Client: The target is the DNA mimic protein DMP19 C-terminal domain-containing protein from Bacteroidales: MKEVKMDDKVLQMAAEKGYDEFVSTITQAILNAIGGELNGENMAQLNADQITLLAYHYLYEEVMEGGFVQLIHNGLGSFIFLNPTGKAFREWGLQELFKILGKTHRLYSKYHAEIERDCDDETFMAMYEQFAEFDEFDEQFVENEELFTRQIARYVDHHLDHFVVIAHE

The starting nanobody is: ELQLVESGGGLVQAGGSLTVSCAASGFTIRRGSMHWSRQAPGKERELVATISSRGSIYYADTVKGRFTISRDNAKNTLYLQMNSLKPEDTAMYYCARIDYASFFEVYWGQGTQVTVSG

Folding the sequences together gives this model.
């Protein structure tokens, strides 16, 4: 497991600002420790909980910016839908996210090859109308994202040594 | 076919500057993260700088403050501007792409040699 060192004061200040800041601070610490971005070579340095947190990071960033269509177009569908990521979220207590991902997985299986094709921006923007079945799940994610972030923060707080090593000065 | 072609390497004096480029074909660089790595003779390849699909940037401590990674999505090209070069920066510089769809597989270019004398 990659040792991700975190200053206790920095973490306490992030927690005081709220769930979003707590989660993002730990997520960013993990990313920085592996060189800023997950890849196939550094993934082996991370444990399952660290990888699950990064999966939430990618899921959140992509869906909040451009929905599941964008997430799939950018190639993240296999990481999110074809791994035990949904089961891990369920084990962390994110029942509604698990349900959203399960239903969206059906659409991913049906449409991913077409959505994943490299194309120009005009063709990509047309995909939102072509694959509008994803809109429902984008909306469900957005409506529940504060709940999801709170649930993620709770799990991370209770299992902090799975994610970071606290450095005391 | 997917290709990454580095260029712009060469010989430069210590304290000088150089920009290397990586032209991408067969994919759009906006869709994934890219990075520069380097390998000096007899040493392991080391990460230099990363730019994510969303534009977040990371630098290795050994180059922070001296190197700047950037990309031009219209030209489908990744850049590394290297300033205040030192002899220890001498290496083959490789462009790489992280392909999320292939489960984060790293695709490498052929490299461009940077040699810092002095």
């Amino acid at each position: 497991m990659k040792e991700v060192k975190m200053d206790d004061k920095v973490l306490q200040m992030a927690a005081e600002k709220g769930y979003d800041e707590f989660v993002s601070t730990i997520t960013q610490a993990i990313l920085n420790a592996i060189g800023g971005e997950l890849n196939g070579e550094n993934m082996a340095q991370l444990n399952a909980d660290q990888i699950t947190l990064l999966a939430y990071h990618y899921l959140y960033e992509e869906v909040m910016e451009g929905g599941f269509v964008q997430l799939i177009h950018n190639g993240l569908g296999s990481f999110i839908f074809l791994n035990p990521t949904g089961k891990a979220f369920r084990e962390w207590g994110l029942q509604e996210l698990f349900k959203i991902l399960g239903k969206t997985h059906r659409l991913y299986s049906k449409y991913h090859a077409e959505i994943e094709r490299d194309c120009d921006d005009e063709t990509f923007m047309a995909m939102y109308e072509q694959f509008a079945e994803f809109d429902e799940f984008d909306e469900q994610f957005v409506e529940n994202e504060e709940l999801f972030t709170r649930q993620i923060a709770r799990y991370v707080d209770h299992h902090l040594d799975h994610f970071v090593v606290i450095a005391h000065e | 076919e997917l290709q990454l072609v580095e260029s712009g390497g060469g010989l430069v004096q210590a304290g000088g500057s150089l920009t290397v480029s990586c032209a991408a074909s067969g994919f759009t660089i906006r869709r994934g993260s890219m990075h520069w790595s380097r390998q000096a003779p007899g040493k392991e390849r080391e990460l230099v700088a990363t730019i994510s699909s969303r534009g977040s940037i990371y630098y290795a401590d050994t180059v922070k403050g001296r190197f700047t990674i950037s990309r031009d999505n219209a030209k489908n090209t990744l850049y590394l501007q290297m300033n205040s070069l030192k002899p220890e920066d001498t290496a083959m510089y490789y462009c790489a792409r992280i392909d999320y769809a292939s489960f984060f597989e790293v695709y490498w270019g052929q490299g461009t040699q940077v040699t810092v004398s002095g």

Consultant: Every structure and binding outcome here comes from prediction, not measurement.

Client: What does A101L do?

Consultant: Ala101 in CDR3 rests on the target's Gly75, and their backbones share a hydrogen bond. The mutant outperforms the starting design in silico and becomes the parent sequence. Leucine keeps both contacts and reaches the target's Glu116. That added packing probably outweighs a hydrogen bond lost between the binder's Arg54 and the target's Glu61 backbone.

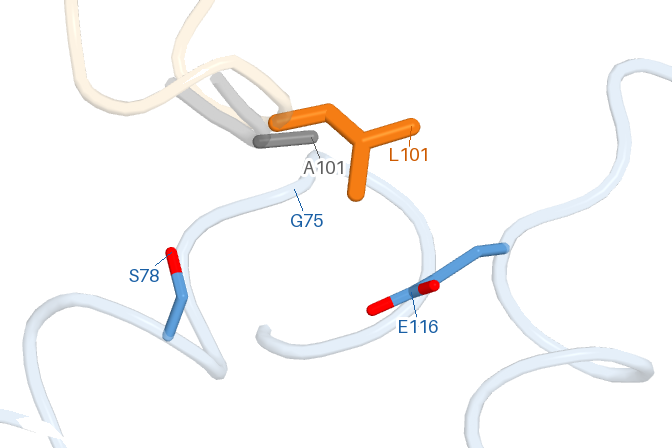
A101L beside target Gly75, Ser78 and Glu116, with the old side chain gray, the new one orange and target residues blue. These views use one predicted model apiece and draw its polar contacts as dashes; a bond that most other predictions lack is treated as absent in the text.

Client: And I98Y, in the same loop?

Consultant: Ile98 lies against the target's Glu37 and Asn39. Predicted affinity falls sharply, and the nanobody cannot be placed reliably. The aromatic ring may be too bulky for this spot.

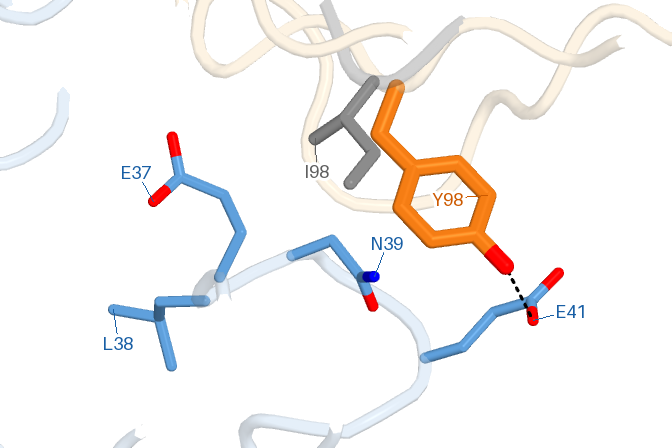
I98Y with target Glu37, Leu38, Asn39 and Glu41.

Client: What about I98T?

Consultant: This replaces the same isoleucine against the target's Glu37 and Asn39. Predicted binding is stronger, so the substitution is kept. Threonine retains only the Asn39 contact. Elsewhere, the binder's Val106 gains contact with the target's Glu41, while the binder's Thr28 and Ser33 lose hydrogen bonds. A smaller, polar side chain may sit more comfortably on this polar patch.

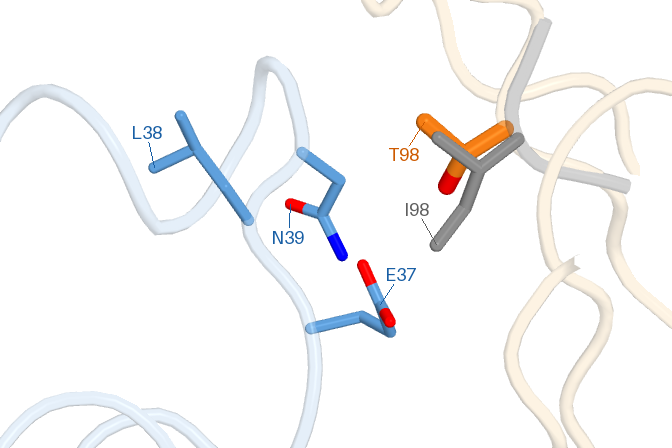
I98T with target Glu37, Leu38 and Asn39.

Client: How does F104L fare?

Consultant: Phe104 in CDR3 nestles among the target's Leu38, Asn39, Met43, Tyr58, Leu76 and Phe79, with a backbone hydrogen bond to Gly40. The mutant comes out far behind in the prediction, without a dependable binding pose. Leucine is hydrophobic too, but probably cannot fill this largely nonpolar pocket as the ring does.

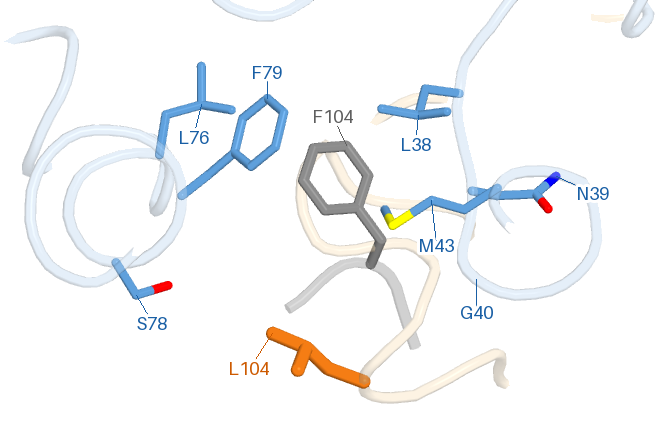
F104L laid onto the parent's pose, among target Leu38, Met43, Leu76 and Phe79.

Client: What happens with S52T and I57L together?

Consultant: Both are in CDR2, where Ser52 grazes the target's Glu37 and Ile57 has no lasting contact. Predicted binding is much weaker. Thr52 now presses against Glu37, Leu57 stays free of the target, and the binder's Trp108 meets the target's Glu41. These contacts do not explain the loss.

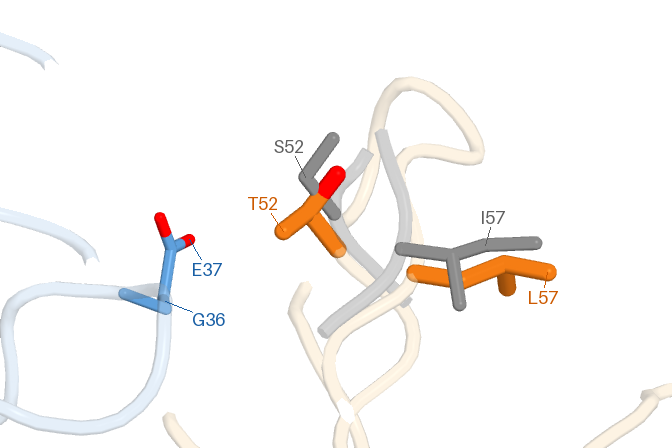
S52T and I57L with target Gly36 and Glu37.

Client: And G26A with F103M?

Consultant: Gly26 in CDR1 just brushes the target's Asp118, while Phe103 in CDR3 leans on its Met43 and Phe79. Predicted affinity is essentially unchanged, and the parent sequence stays. Ala26 makes no consistent contact, and Met103 lies against the target's Ser78 and Phe79. Flexible, nonpolar methionine seems a workable stand-in for this ring.

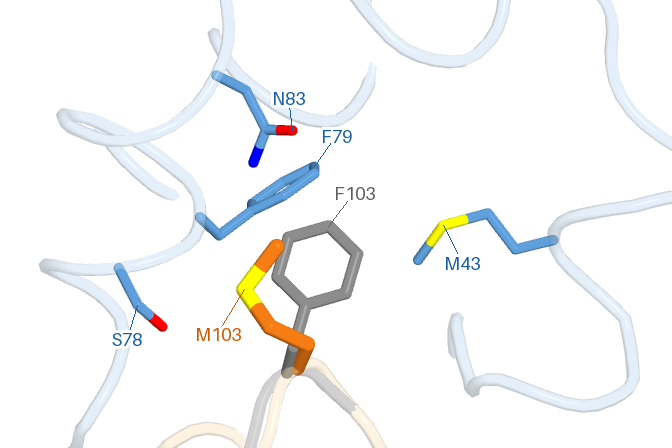
F103M with target Met43, Ser78, Phe79 and Asn83.

Client: What does S52T do alone?

Consultant: Ser52 again starts with only a glancing contact to the target's Glu37. This mutant comes out level in the prediction and is not kept. Threonine, with its extra methyl group, settles against Glu37. The binder's Arg31 and Tyr100 also gain packing, but its Phe104 loses touch with the target's Leu76, so the changes may cancel.

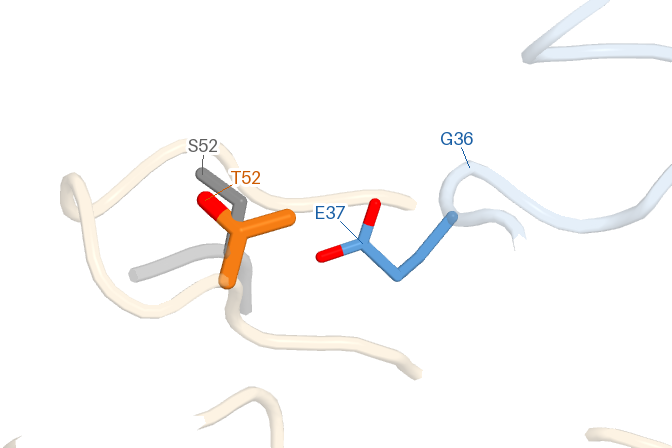
S52T with target Gly36 and Glu37.

Client: How about R31S with F103L?

Consultant: Arg31 in CDR1 hydrogen-bonds to the backbones of the target's His73 and Glu116 and forms a salt bridge with Asp118. The binder's Phe103 touches target Met43 and Phe79. The mutant underperforms heavily in silico, and no reliable pose emerges. Serine lacks arginine's reach and charge, which is a plausible cause, but the leucine may contribute.

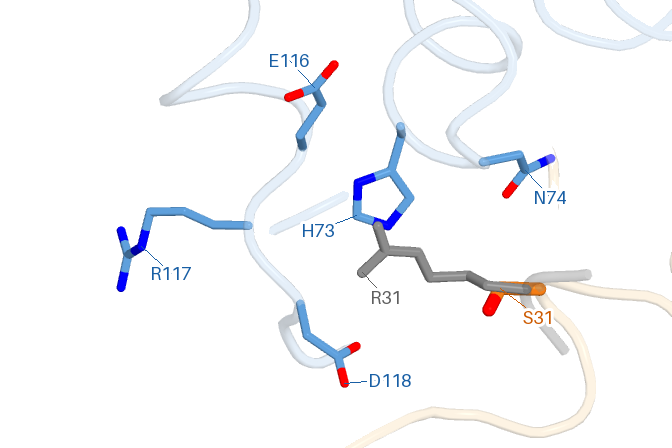
R31S laid onto the parent's pose, near target His73, Glu116 and Asp118.

Client: What about G26Y with V106Y?

Consultant: Gly26 skims the target's Asp118, and Val106 in CDR3 sits against its Asn39 and Glu41. Predicted affinity falls steeply, leaving the binding pose uncertain. Either tyrosine could crowd the interface, and losing glycine could strain CDR1. The pair cannot separate these possibilities.

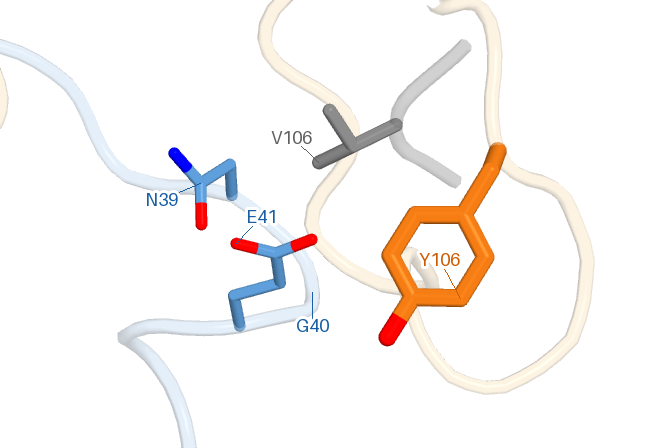
V106Y laid onto the parent's pose, near target Asn39, Gly40 and Glu41.

Client: And S53Y with F104I?

Consultant: Ser53 in CDR2 has no stable contact with the target, whereas Phe104 fills the nonpolar pocket. In the prediction this pair comes out far behind, with no trustworthy placement. Losing the ring is the likely cause, given F104L, though the new tyrosine cannot be excluded.

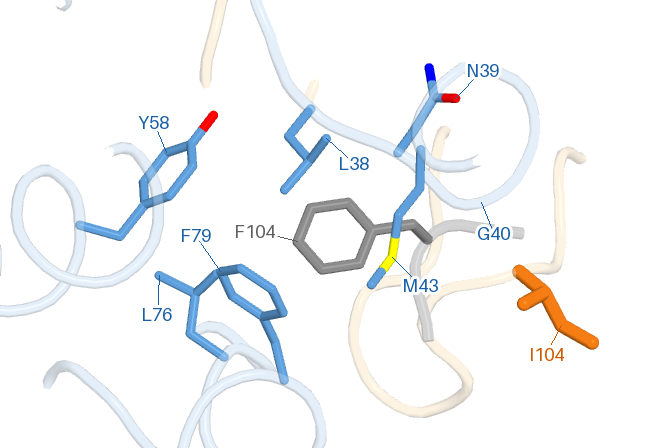
F104I with target Leu38, Met43, Tyr58, Leu76 and Phe79.

Client: What does I57L do alone?

Consultant: The binder's Ile57 makes no sustained contact. Predicted binding is about the same, so the parent sequence stands. Leucine does not engage the target either, though the binder's Trp108 gains contact with target Glu41. S52T and I57L are thus each neutral alone, and neither accounts for their large combined loss.

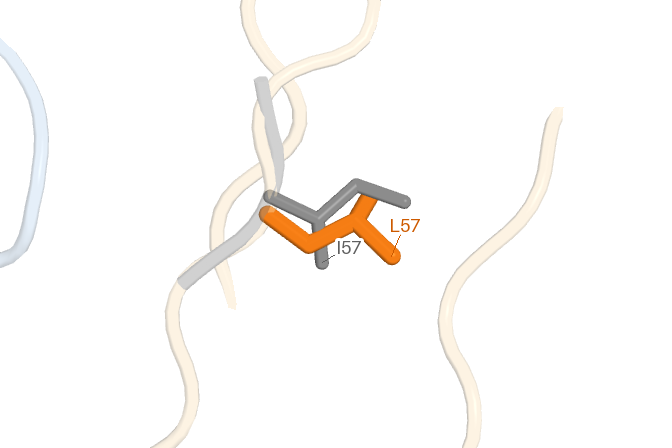
I57L, with no target residue close enough to be drawn.

Client: What happens with S52T and E105K?

Consultant: Ser52 lightly touches the target's Glu37, and Glu105 in CDR3 has no regular partner on the target. Predicted affinity rises, and both substitutions enter the parent sequence. Thr52 rests on Glu37, the binder's Arg31 gains contact with target Asn74, and Lys105 finds no steady partner. Since S52T alone is neutral, the lysine probably matters, by itself or together with threonine. Swapping a negative charge for a positive one may suit this acidic target even at a distance.

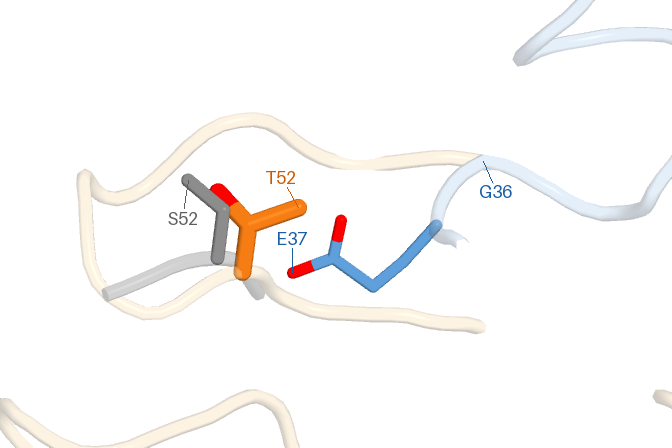
S52T with target Gly36 and Glu37.

Client: How does F104I fare alone?

Consultant: Phe104 still occupies the pocket around the target's Met43, Leu76 and Phe79. Predicted binding is far weaker, and no convincing pose remains. This substitution therefore needs no help from S53Y to cause a loss. Like leucine, isoleucine presumably lacks the broad, flat surface that fits here.

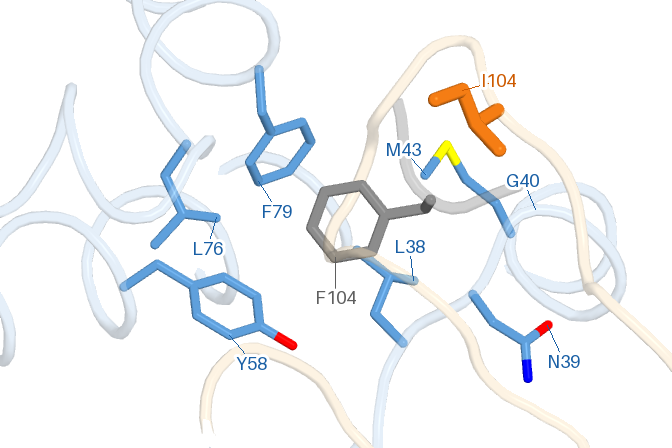
F104I laid onto the parent's pose, among target Leu38, Met43, Tyr58, Leu76 and Phe79.

Client: And T28D with R54L?

Consultant: Thr28 in CDR1 hydrogen-bonds to the target's Asp118, and Arg54 in CDR2 forms salt bridges with its Glu61, Glu62 and Glu65. The mutant underperforms by a wide margin in silico and cannot be positioned with confidence. Aspartate may repel Asp118, and leucine cannot pair with the glutamates. Either or both could be responsible.

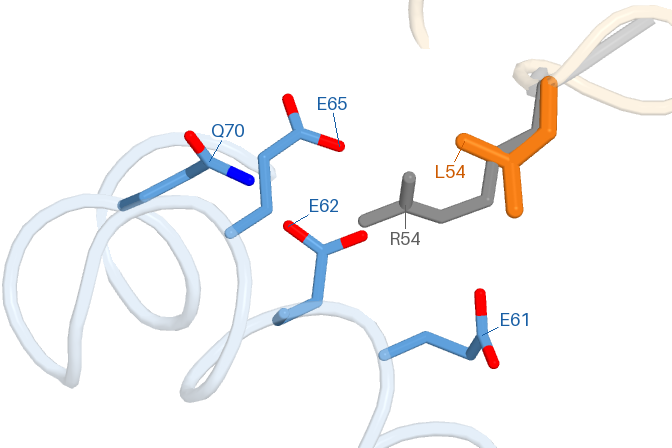
R54L laid onto the parent's pose, near target Glu61, Glu62, Glu65 and Gln70.

Client: What about S56T?

Consultant: Ser56 in CDR2 has no persistent contact with the target. Predicted affinity falls, so serine stays. Threonine makes no steady contact either, and the interface offers no clear explanation.

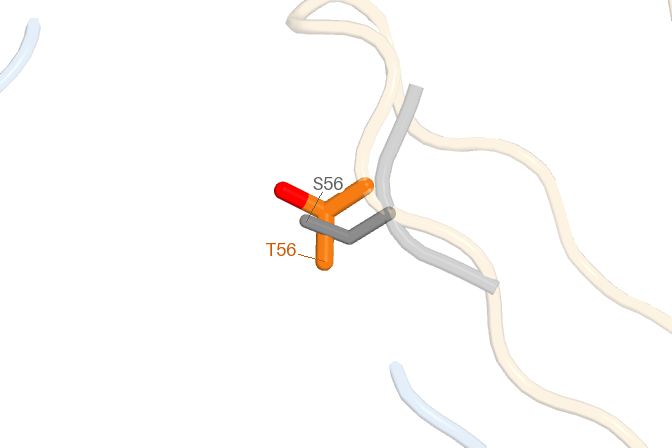
S56T, with no target residue close enough to be drawn.

Client: Which design is best overall?

Consultant: The one carrying S52T, I98T, A101L and E105K. Its interface is confidently modelled, and its predicted binding is far stronger than the starting design's.

Its sequence is: ELQLVESGGGLVQAGGSLTVSCAASGFTIRRGSMHWSRQAPGKERELVATITSRGSIYYADTVKGRFTISRDNAKNTLYLQMNSLKPEDTAMYYCARTDYLSFFKVYWGQGTQVTVSG

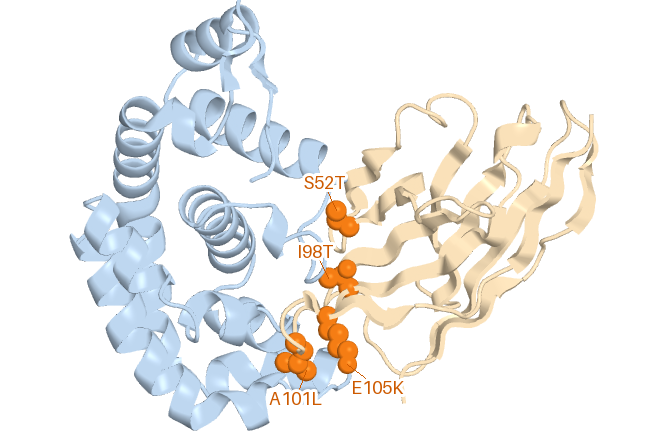
The whole final complex, with the target pale blue, the binder pale orange and side chains that differ from the start as orange spheres.

Client: What does this target want from a binder?

Consultant: The predictions favor a CDR3 anchored by an aromatic Phe104 in the target's nonpolar pocket. Around it, they favor a small, polar threonine at binder position 98 and a leucine at 101 that extends the packing while keeping the backbone bond to target Gly75. Binder position 103 appears to accept phenylalanine or methionine. The binder's Tyr100 hydrogen-bonds to target Glu37, and its Val106 and Trp108 meet target Glu41. Its Leu47, Thr50 and Tyr58 cover the target loop around Gly35, though no mutant probes those three.

The predictions also favor positive charge: the binder's Arg54 facing the glutamate cluster, its Arg31 reaching the target backbone at His73 and Glu116, and its Lys105 in combination with Thr52. That evidence comes from paired substitutions, so each residue's share is uncertain.

In the binder, they argue against leucine or isoleucine at 104, tyrosine at 98 and threonine at 56. They also disfavor the pairs that remove either arginine, tyrosines at 26 and 106 together, and S52T with I57L, even though each of those two looks harmless alone.